# Substitutions in a minibinder against a Paenibacillus DUF4357 protein

The target was a DUF4357 domain-containing protein from Paenibacillus, possibly just one of its domains.

Target sequence: MYRLYDPKTNGFALAEFNPNASTKHMHITIKPGSQLAANEVKSGFIANQRSVLLKEGKIVLRNNFYVVLNDVSFSSSGSAAMIMGRHPGSGADRWEHIQTGKSLRMISDEQGMQFEDEEAEIEG

Starting minibinder: MKLFEGVTPEQLREVAAAYERSEDAARRLQRRFGFSEEAQDRVLDFFEALGDPEAGAEFLIELIAPRQ

Co-folded model of the target and the binder:
Amino acid sequence: MYRLYDPKTNGFALAEFNPNASTKHMHITIKPGSQLAANEVKSGFIANQRSVLLKEGKIVLRNNFYVVLNDVSFSSSGSAAMIMGRHPGSGADRWEHIQTGKSLRMISDEQGMQFEDEEAEIEG
Amino acid sequence: MKLFEGVTPEQLREVAAAYERSEDAARRLQRRFGFSEEAQDRVLDFFEALGDPEAGAEFLIELIAPRQ
């Protein structure tokens, strides 16, 4: 289990990391109870994905946060961007293993996993 | 995580139990435990959206769990 906390917005999340997912866009599954910052977004990706999830009933707006109601899956950077409401730099550096505090990048490097951080998908 | 600094698992479980009685009971208990006003709001929003305060407390406990 991994966690992300954004001290700028106080957005937070719990997530599962699935390195063997069939697509890179499904490596991170954000768990119910996670709260996405409802800050002003400049990214078309963030805005579009929030709109899709709202329409599907998978998130709900509560007191300036979107609360996750169902499992939703993204890349490491896409999921971090959803939580933070902005570009995370690198999602692999923002997701942290709960028990060790090691970043997703550190865990992936230690286990020899190839890991693509798709920062470009959140531009725009 | 500074938002929940000093918050313990037992406190979260007690707040969840209080929330089952009322939102006001949960808020008063959080104030007694010394949670920040923002932490109080975020916990209550979490419980309300999930509709299951007991499960919500366990998720929050995992979120704030101490690290190695």

Every structure and outcome described here came from a model's prediction, not from an experiment.

## Step 1: Glu38 to Leu, Arg42 to Ser

With these two substitutions in helix 3, predicted binding held, and the starting sequence remained the working design. Arg42 had lain against the target's Phe12, Gln35 and Phe65 and hydrogen-bonded to Gln35 and the Asn10 backbone. Serine kept only the bonds to Gln35. Leu38, replacing a glutamate that grazed the target's Asn10, settled against Asn64 and Phe65, perhaps offsetting the loss.

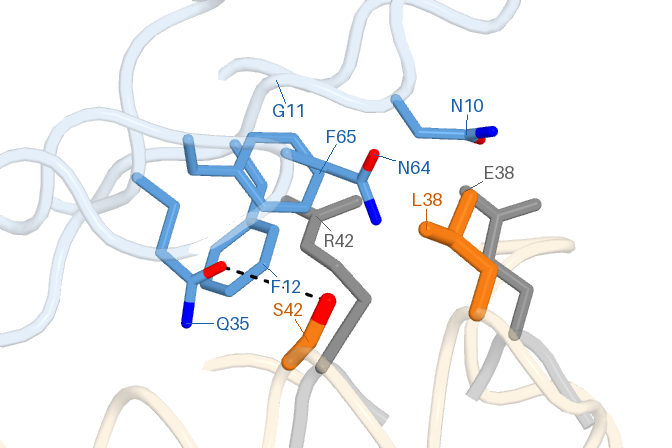
Arg42 to Ser and Glu38 to Leu near the target's Asn10, Phe12, Gln35 and Phe65, with old side chains gray, new ones orange and target residues blue. Each close-up shows one of several predicted models, with close polar atoms joined by dashes; some don't hold up in repeat predictions, and the text doesn't count them.

## Step 2: Arg42 to Ala, Glu62 to Tyr

Once this pair was introduced, the modelled interaction weakened sharply, and the pair was dropped. No reliable complex emerged, so only the old contacts offered clues. Alanine could not supply Arg42's side-chain hydrogen bonds, and tyrosine added a bulky ring where Glu62, in helix 4, had met the target's Ile98. Either could have been responsible.

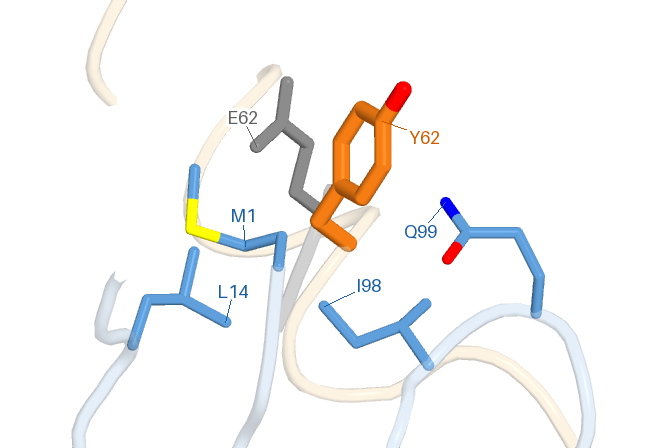
Glu62 to Tyr beside the target's Leu14, Ile98 and Gln99.

## Step 3: Arg42 to Ala, Leu50 to Lys

A binder with these substitutions was expected to form a far less stable complex, and was set aside. Its placement was uncertain. Besides shortening Arg42, it put a charge where Leu50, in helix 3, had rested on the target's Gly33. Alanine at 42 had now featured in two large declines, though never alone.

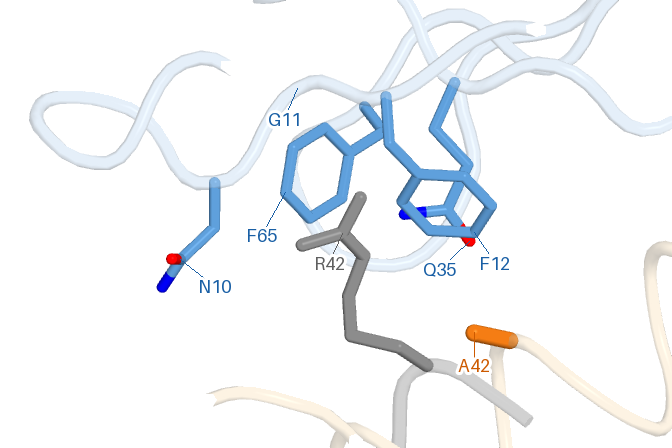
Arg42 to Ala facing the target's Asn10, Phe12, Gln35 and Phe65.

## Step 4: Leu60 to Gln, Glu62 to Tyr

In silico, this variant's affinity fell far below that of the working design, which stood. Again there was no trustworthy binding geometry. Leu60, in helix 4, had touched the target's Phe12, and a polar amide may have suited that ring poorly. Tyr62, shared with step 2, was also a suspect.

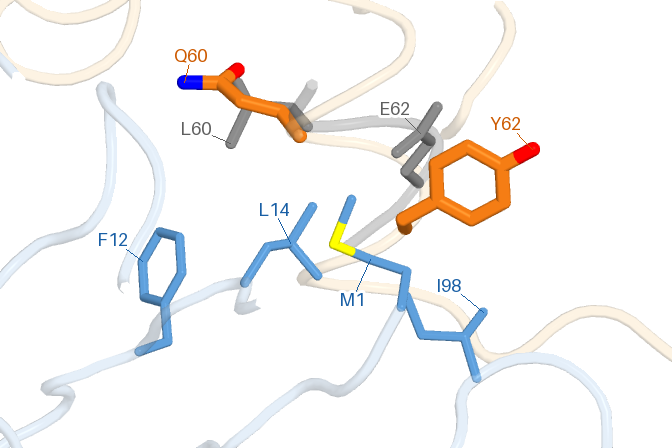
Leu60 to Gln and Glu62 to Tyr near the target's Phe12, Leu14 and Ile98.

## Step 5: Asp45 to Thr, Glu62 to Leu

Here predicted binding improved greatly, and the variant became the working design. Like the aspartate before it, Thr45 in helix 3 touched and hydrogen-bonded to the target's Asn63, but it also reached Arg62. Binder position 62 switched from the target's Ile98 to Leu14, while the binder's Phe59 gained contact with Ala13 and Pro32.

Leucine plausibly fitted the nonpolar surface of Leu14 better than charged glutamate or larger tyrosine, although its share could not be separated from threonine's.

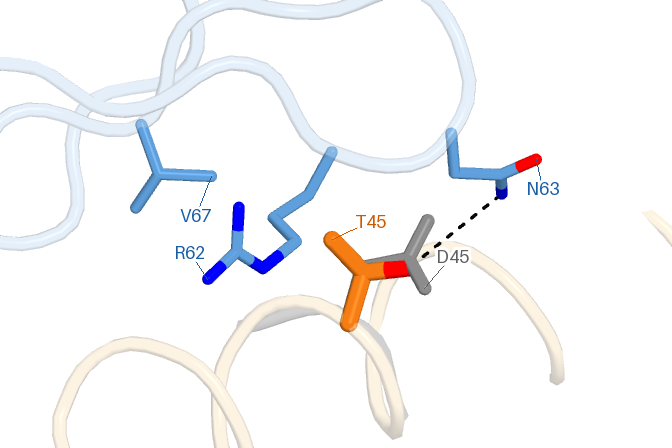
Asp45 to Thr beside the target's Arg62, Asn63 and Val67.

## Step 6: Glu5 to Arg, Gln30 to Met, Phe46 to Val

Once these three were introduced, the computed interaction strengthened greatly, and all were carried forward. Position 5, in a loop, and position 30, in helix 2, made no lasting target contact before or after. In helix 3, Phe46 had sat on the target's Gly33, whereas Val46 met Phe12.

Nearby, the binder's Thr45 shifted its packing from the target's Arg62 and Asn63 to Gln35 and Val67. The binder's Ala49 drew away from Val67, and its Glu48 formed a salt bridge with Arg62. The smaller valine may have let the helix reseat, but indirect effects from the other two substitutions remained possible.

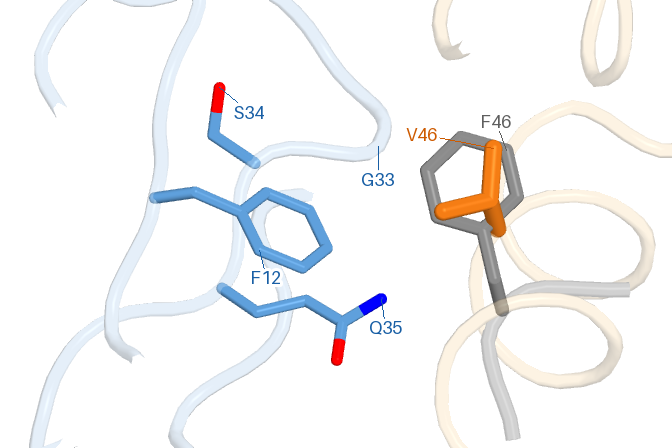
Phe46 to Val near the target's Phe12, Gly33, Ser34 and Gln35.

## Step 7: Leu3 to Tyr, Phe4 to Val, Ala49 to Asn

With this trio, the complex was predicted to be much less stable, so it was not kept. In the binder's N-terminal loop, Leu3 had covered the target's Tyr5, Asn10 and Phe12, and Phe4 had also met Phe12. Tyr3 only brushed Phe12, and Val4 had no steady partner. Asn49 improved on alanine's glancing contacts, pressing on the target's Val67 and hydrogen-bonding to the Val68 backbone. The lost hydrophobic cover probably outweighed that gain.

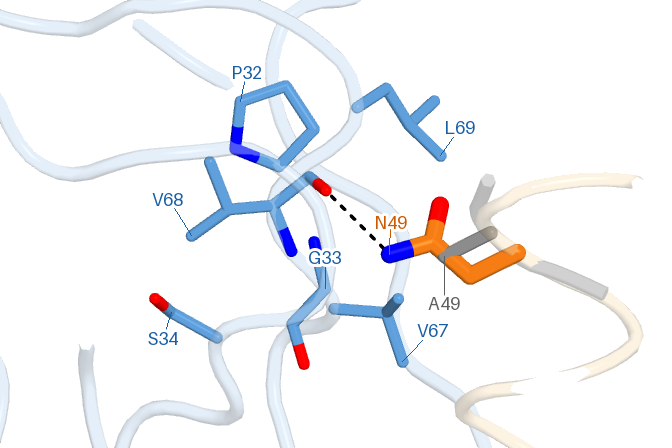
Ala49 to Asn beside the target's Gly33, Val67, Val68 and Leu69.

## Step 8: Arg42 to Met, Glu48 to Trp, Arg67 to Gln

The variant's computed affinity was on par with the working design, which stayed in place. Met42 lay along the target's Asn10, Phe12, Gln35 and Phe65, giving up arginine's side-chain hydrogen bonds but retaining its own backbone bond to Gln35. Trp48 exchanged a salt bridge for packing on the target's Val60, Arg62 and Leu69.

In the binder's tail, Gln67 replaced a salt bridge to the target's Glu96 with a hydrogen bond and removed a positive charge from beside Arg3. Gains and losses may have cancelled.

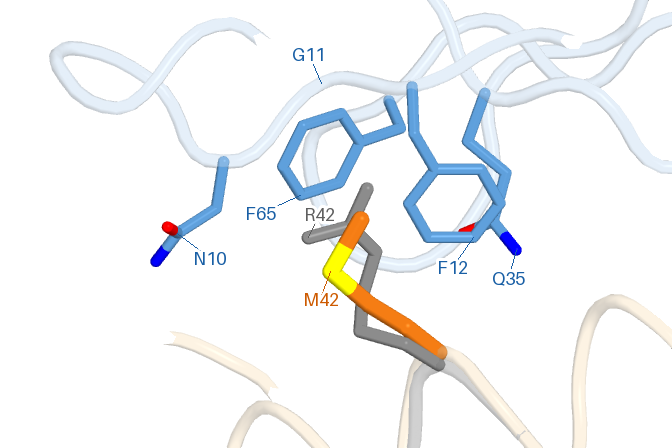
Arg42 to Met against the target's Asn10, Phe12, Gln35 and Phe65.

## Step 9: Pro53 to Ala, Leu63 to Phe

For this helix 4 pair, predicted binding worsened, and neither substitution was retained. Position 53 had no lasting target contact in either form. Phe63 preserved leucine's backbone hydrogen bond to the target's Arg3 and its packing on Phe12 and Leu14, and added packing on Arg3 and Tyr5. These contacts did not explain the decline. The ring may have fitted awkwardly, or losing proline may have altered the helix.

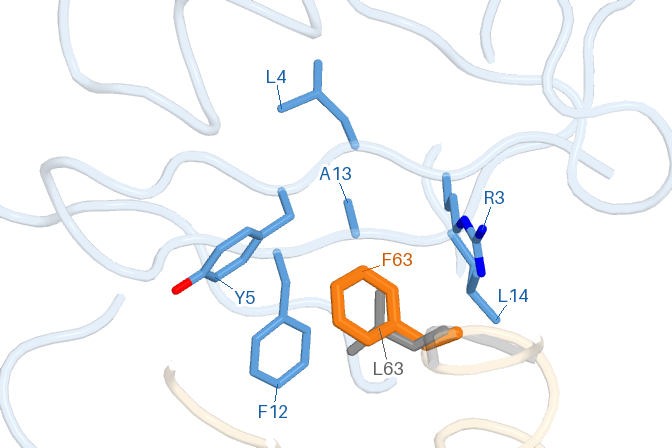
Leu63 to Phe among the target's Arg3, Tyr5, Phe12 and Leu14.

## Step 10: Val46 to Lys, Phe59 to Leu

Once these were introduced, the modelled interaction became far weaker, and both were discarded. The binder could not be placed with confidence. Val46 had touched the target's Phe12, and Phe59, in helix 4, had spanned Phe12, Leu14, Gly33 and Ser34. Burying a lysine and shrinking that broad aromatic contact could each have been costly.

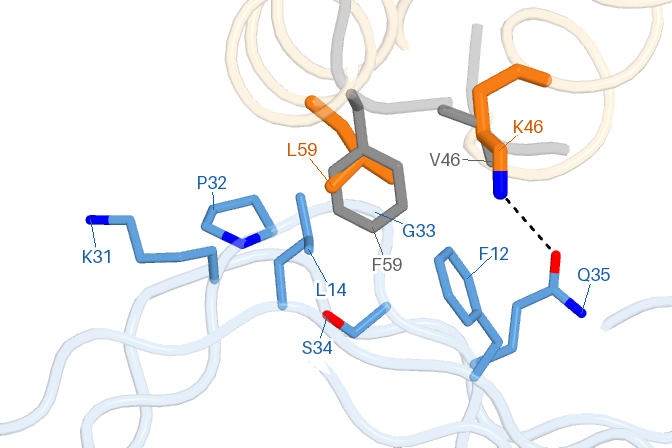
Val46 to Lys and Phe59 to Leu near the target's Phe12, Leu14, Gly33 and Ser34.

## Step 11: Glu48 to Gln, Leu50 to Asn, Leu63 to Glu

The complex was expected to be less stable with these substitutions, and the working design was unchanged. Gln48 reduced the salt bridge with the target's Arg62 to a hydrogen bond. Asn50 stayed on the target's Pro32, as leucine had, and bonded to its backbone. Glu63 still touched the target's Phe12 but lost Leu14 and the backbone bond to Arg3.

The binder's Leu3 also came away from Tyr5, Asn10 and Phe12. Despite some new contacts elsewhere, a carboxylate beside this nonpolar patch was a likely liability.

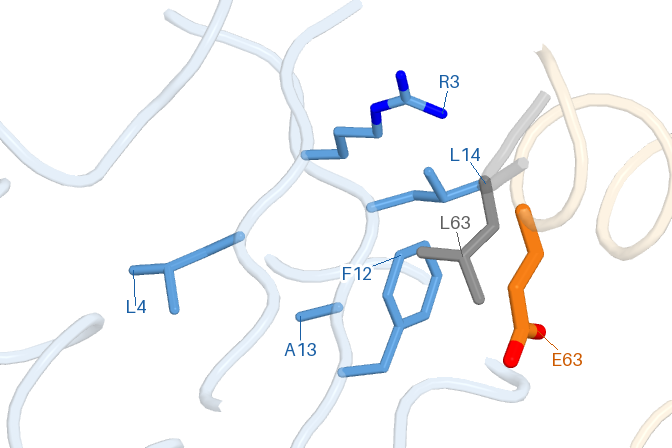
Leu63 to Glu near the target's Arg3, Phe12 and Leu14.

## Step 12: Glu38 to Leu, Asp41 to Ser, Arg42 to Trp

In silico, affinity declined steeply relative to the working design, and the variant was abandoned. Leu38 lost glutamate's hydrogen bond to the target's Asn10, while position 41 skimmed Asn63 as before. Trp42 lay on the target's Tyr5, Asn10 and Phe12, leaving Gln35 and Phe65 and making none of arginine's hydrogen bonds. The binder's Leu3 lost Asn10 and Phe12, suggesting that the large indole had displaced it.

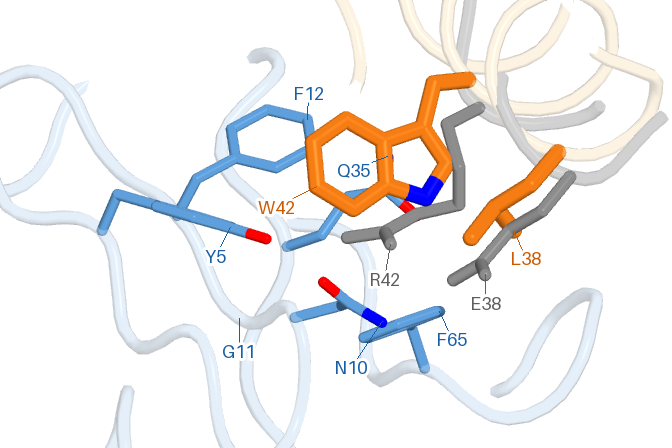
Arg42 to Trp and Glu38 to Leu near the target's Tyr5, Asn10, Phe12 and Gln35.

## Step 13: Leu3 to Thr, Arg42 to Val

Predicted binding worsened with this pair, which was not adopted. Thr3 held none of leucine's contacts, and Val42 reached only the target's Phe12. The binder's Met1 moved onto that ring as Phe4 left it, and Thr45 lost the target's Gln35.

Serine and methionine at 42 had both preserved a hydrogen bond to Gln35 in variants that held level, whereas valine and tryptophan had not. That bond may therefore have mattered more than arginine's charge.

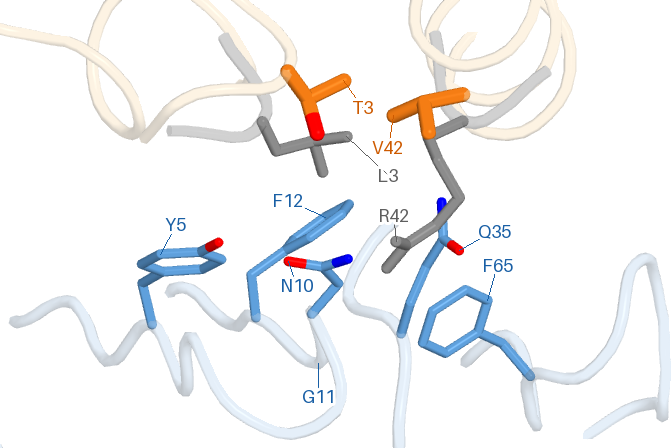
Leu3 to Thr and Arg42 to Val near the target's Tyr5, Asn10, Phe12 and Gln35.

## Step 14: Glu38 to Val, Leu50 to Ile

Once these were introduced, the computed interaction persisted at about the same strength, and the working design was kept. Val38 gave up the hydrogen bond to the target's Asn10, and the binder's Leu3 slipped off Tyr5 and Asn10. Ile50 retained the target's Pro32 and added Gly33, consistent with a like-for-like hydrophobic exchange.

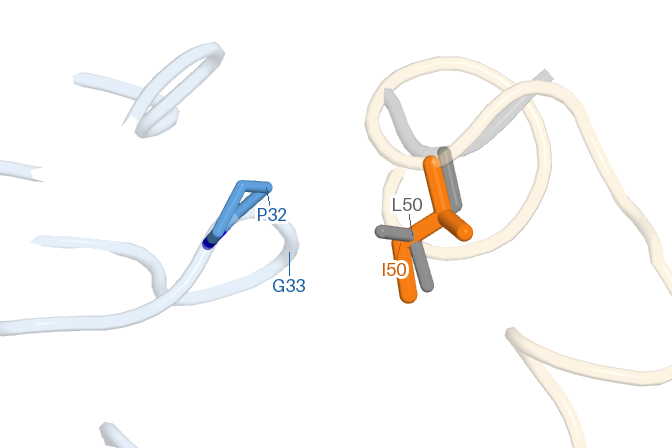
Leu50 to Ile against the target's Pro32 and Gly33.

## Step 15: Lys2 to Ser, Glu38 to Pro

With this pair, the complex was predicted to be about as stable as before, so nothing was carried forward. Position 2 only grazed the target's Tyr5 either way, and Pro38 made no steady contact, suggesting that the glutamate's bond to Asn10 was dispensable. The binder's Leu3 lost the target's Tyr5 and Phe12, and its Leu63 lost Leu14. Why these losses cost so little was unclear.

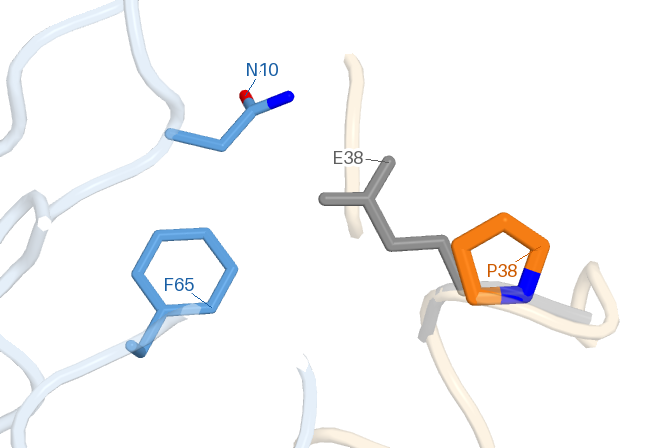
Glu38 to Pro near the target's Asn10 and Phe65.

## Step 16: Phe4 to Met, Leu63 to Arg

This variant's modelled affinity dropped far below the working design's, and it was rejected. No dependable complex was obtained. Both original residues had touched the target's Phe12. Methionine removed an aromatic partner, while arginine brought a positive charge to a nonpolar site near the target's Arg3. Every replacement of Leu63 had accompanied a decline, though always alongside other substitutions.

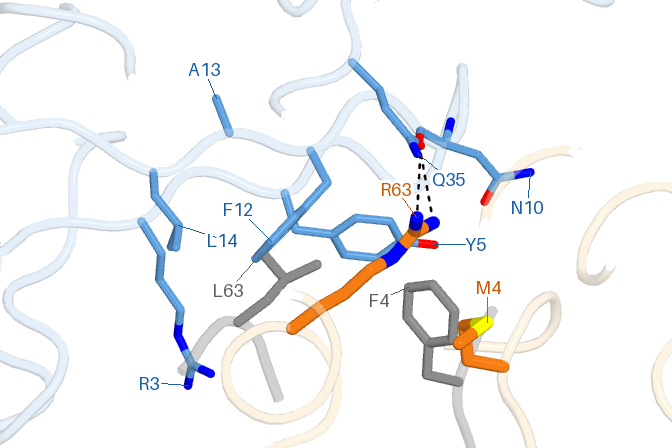
Phe4 to Met and Leu63 to Arg near the target's Arg3, Tyr5, Phe12 and Leu14.

## Step 17: Lys2 to Ile, Glu48 to Gly, Ala65 to Met

Predicted binding held with these three, and the working design stood. Ile2, like lysine, just brushed the target's Tyr5, and Gly48 forfeited the salt bridge to Arg62. In the tail, Met65 kept alanine's backbone bond to the target's Arg3 and added packing on Ile98, while the binder's Gln68 paired backbone to backbone with Gln99. The tail's gains may have balanced the lost bridge, or that bridge may have contributed little.

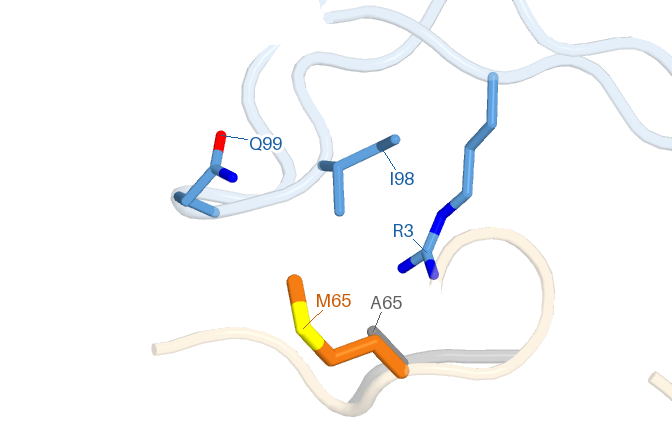
Ala65 to Met beside the target's Arg3, Ile98 and Gln99.

## What this target wants from a binder

The best design came from step 6. It carried Glu5 to Arg, Gln30 to Met, Asp45 to Thr, Phe46 to Val and Glu62 to Leu. Its interface was modelled with confidence, and its predicted binding was far better than the starting design's.

Final sequence: MKLFRGVTPEQLREVAAAYERSEDAARRLMRRFGFSEEAQDRVLTVFEALGDPEAGAEFLILLIAPRQ

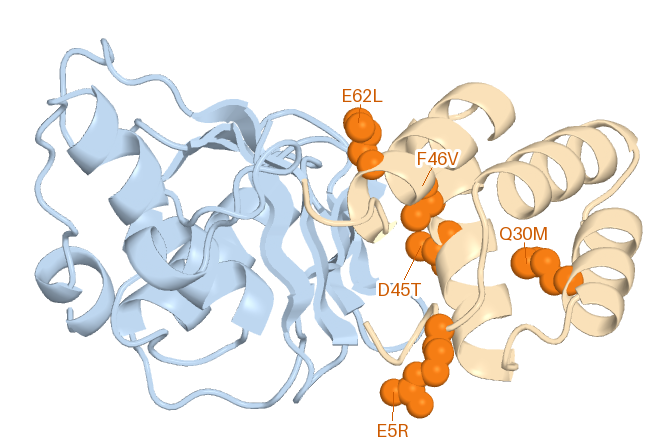
The final complex, with the target pale blue, the binder pale orange and side chains that differ from the start shown as orange spheres.

Because substitutions always came in groups, the preferences at single positions were inferences. Above all, the predictions favored well-fitted hydrophobic cover over the target's Phe12 and Leu14, supplied by the binder's Leu3, Phe4, Val46, Phe59, Leu62 and Leu63. At the edge of that patch, they favored leucine or isoleucine at binder position 50, against the target's Pro32.

Among polar contacts, they favored Thr45 bonding to the target's Asn63, backbone bonds from the end of helix 4 to the target's Arg3, and a residue at binder position 42 that stayed bonded to Gln35. Arginine did this, as did serine and methionine in their variants. Binder positions 2, 38, 48, 65 and 67 appeared more tolerant.

The predictions disfavored variants with charges at binder positions 46, 50 or 63, polar residues at 3 or 60, or smaller side chains at 4 or 59. The same went for alanine or valine at 42 and for bulky rings at 42, 62 or 63. Extra contacts alone did not ensure better predicted binding.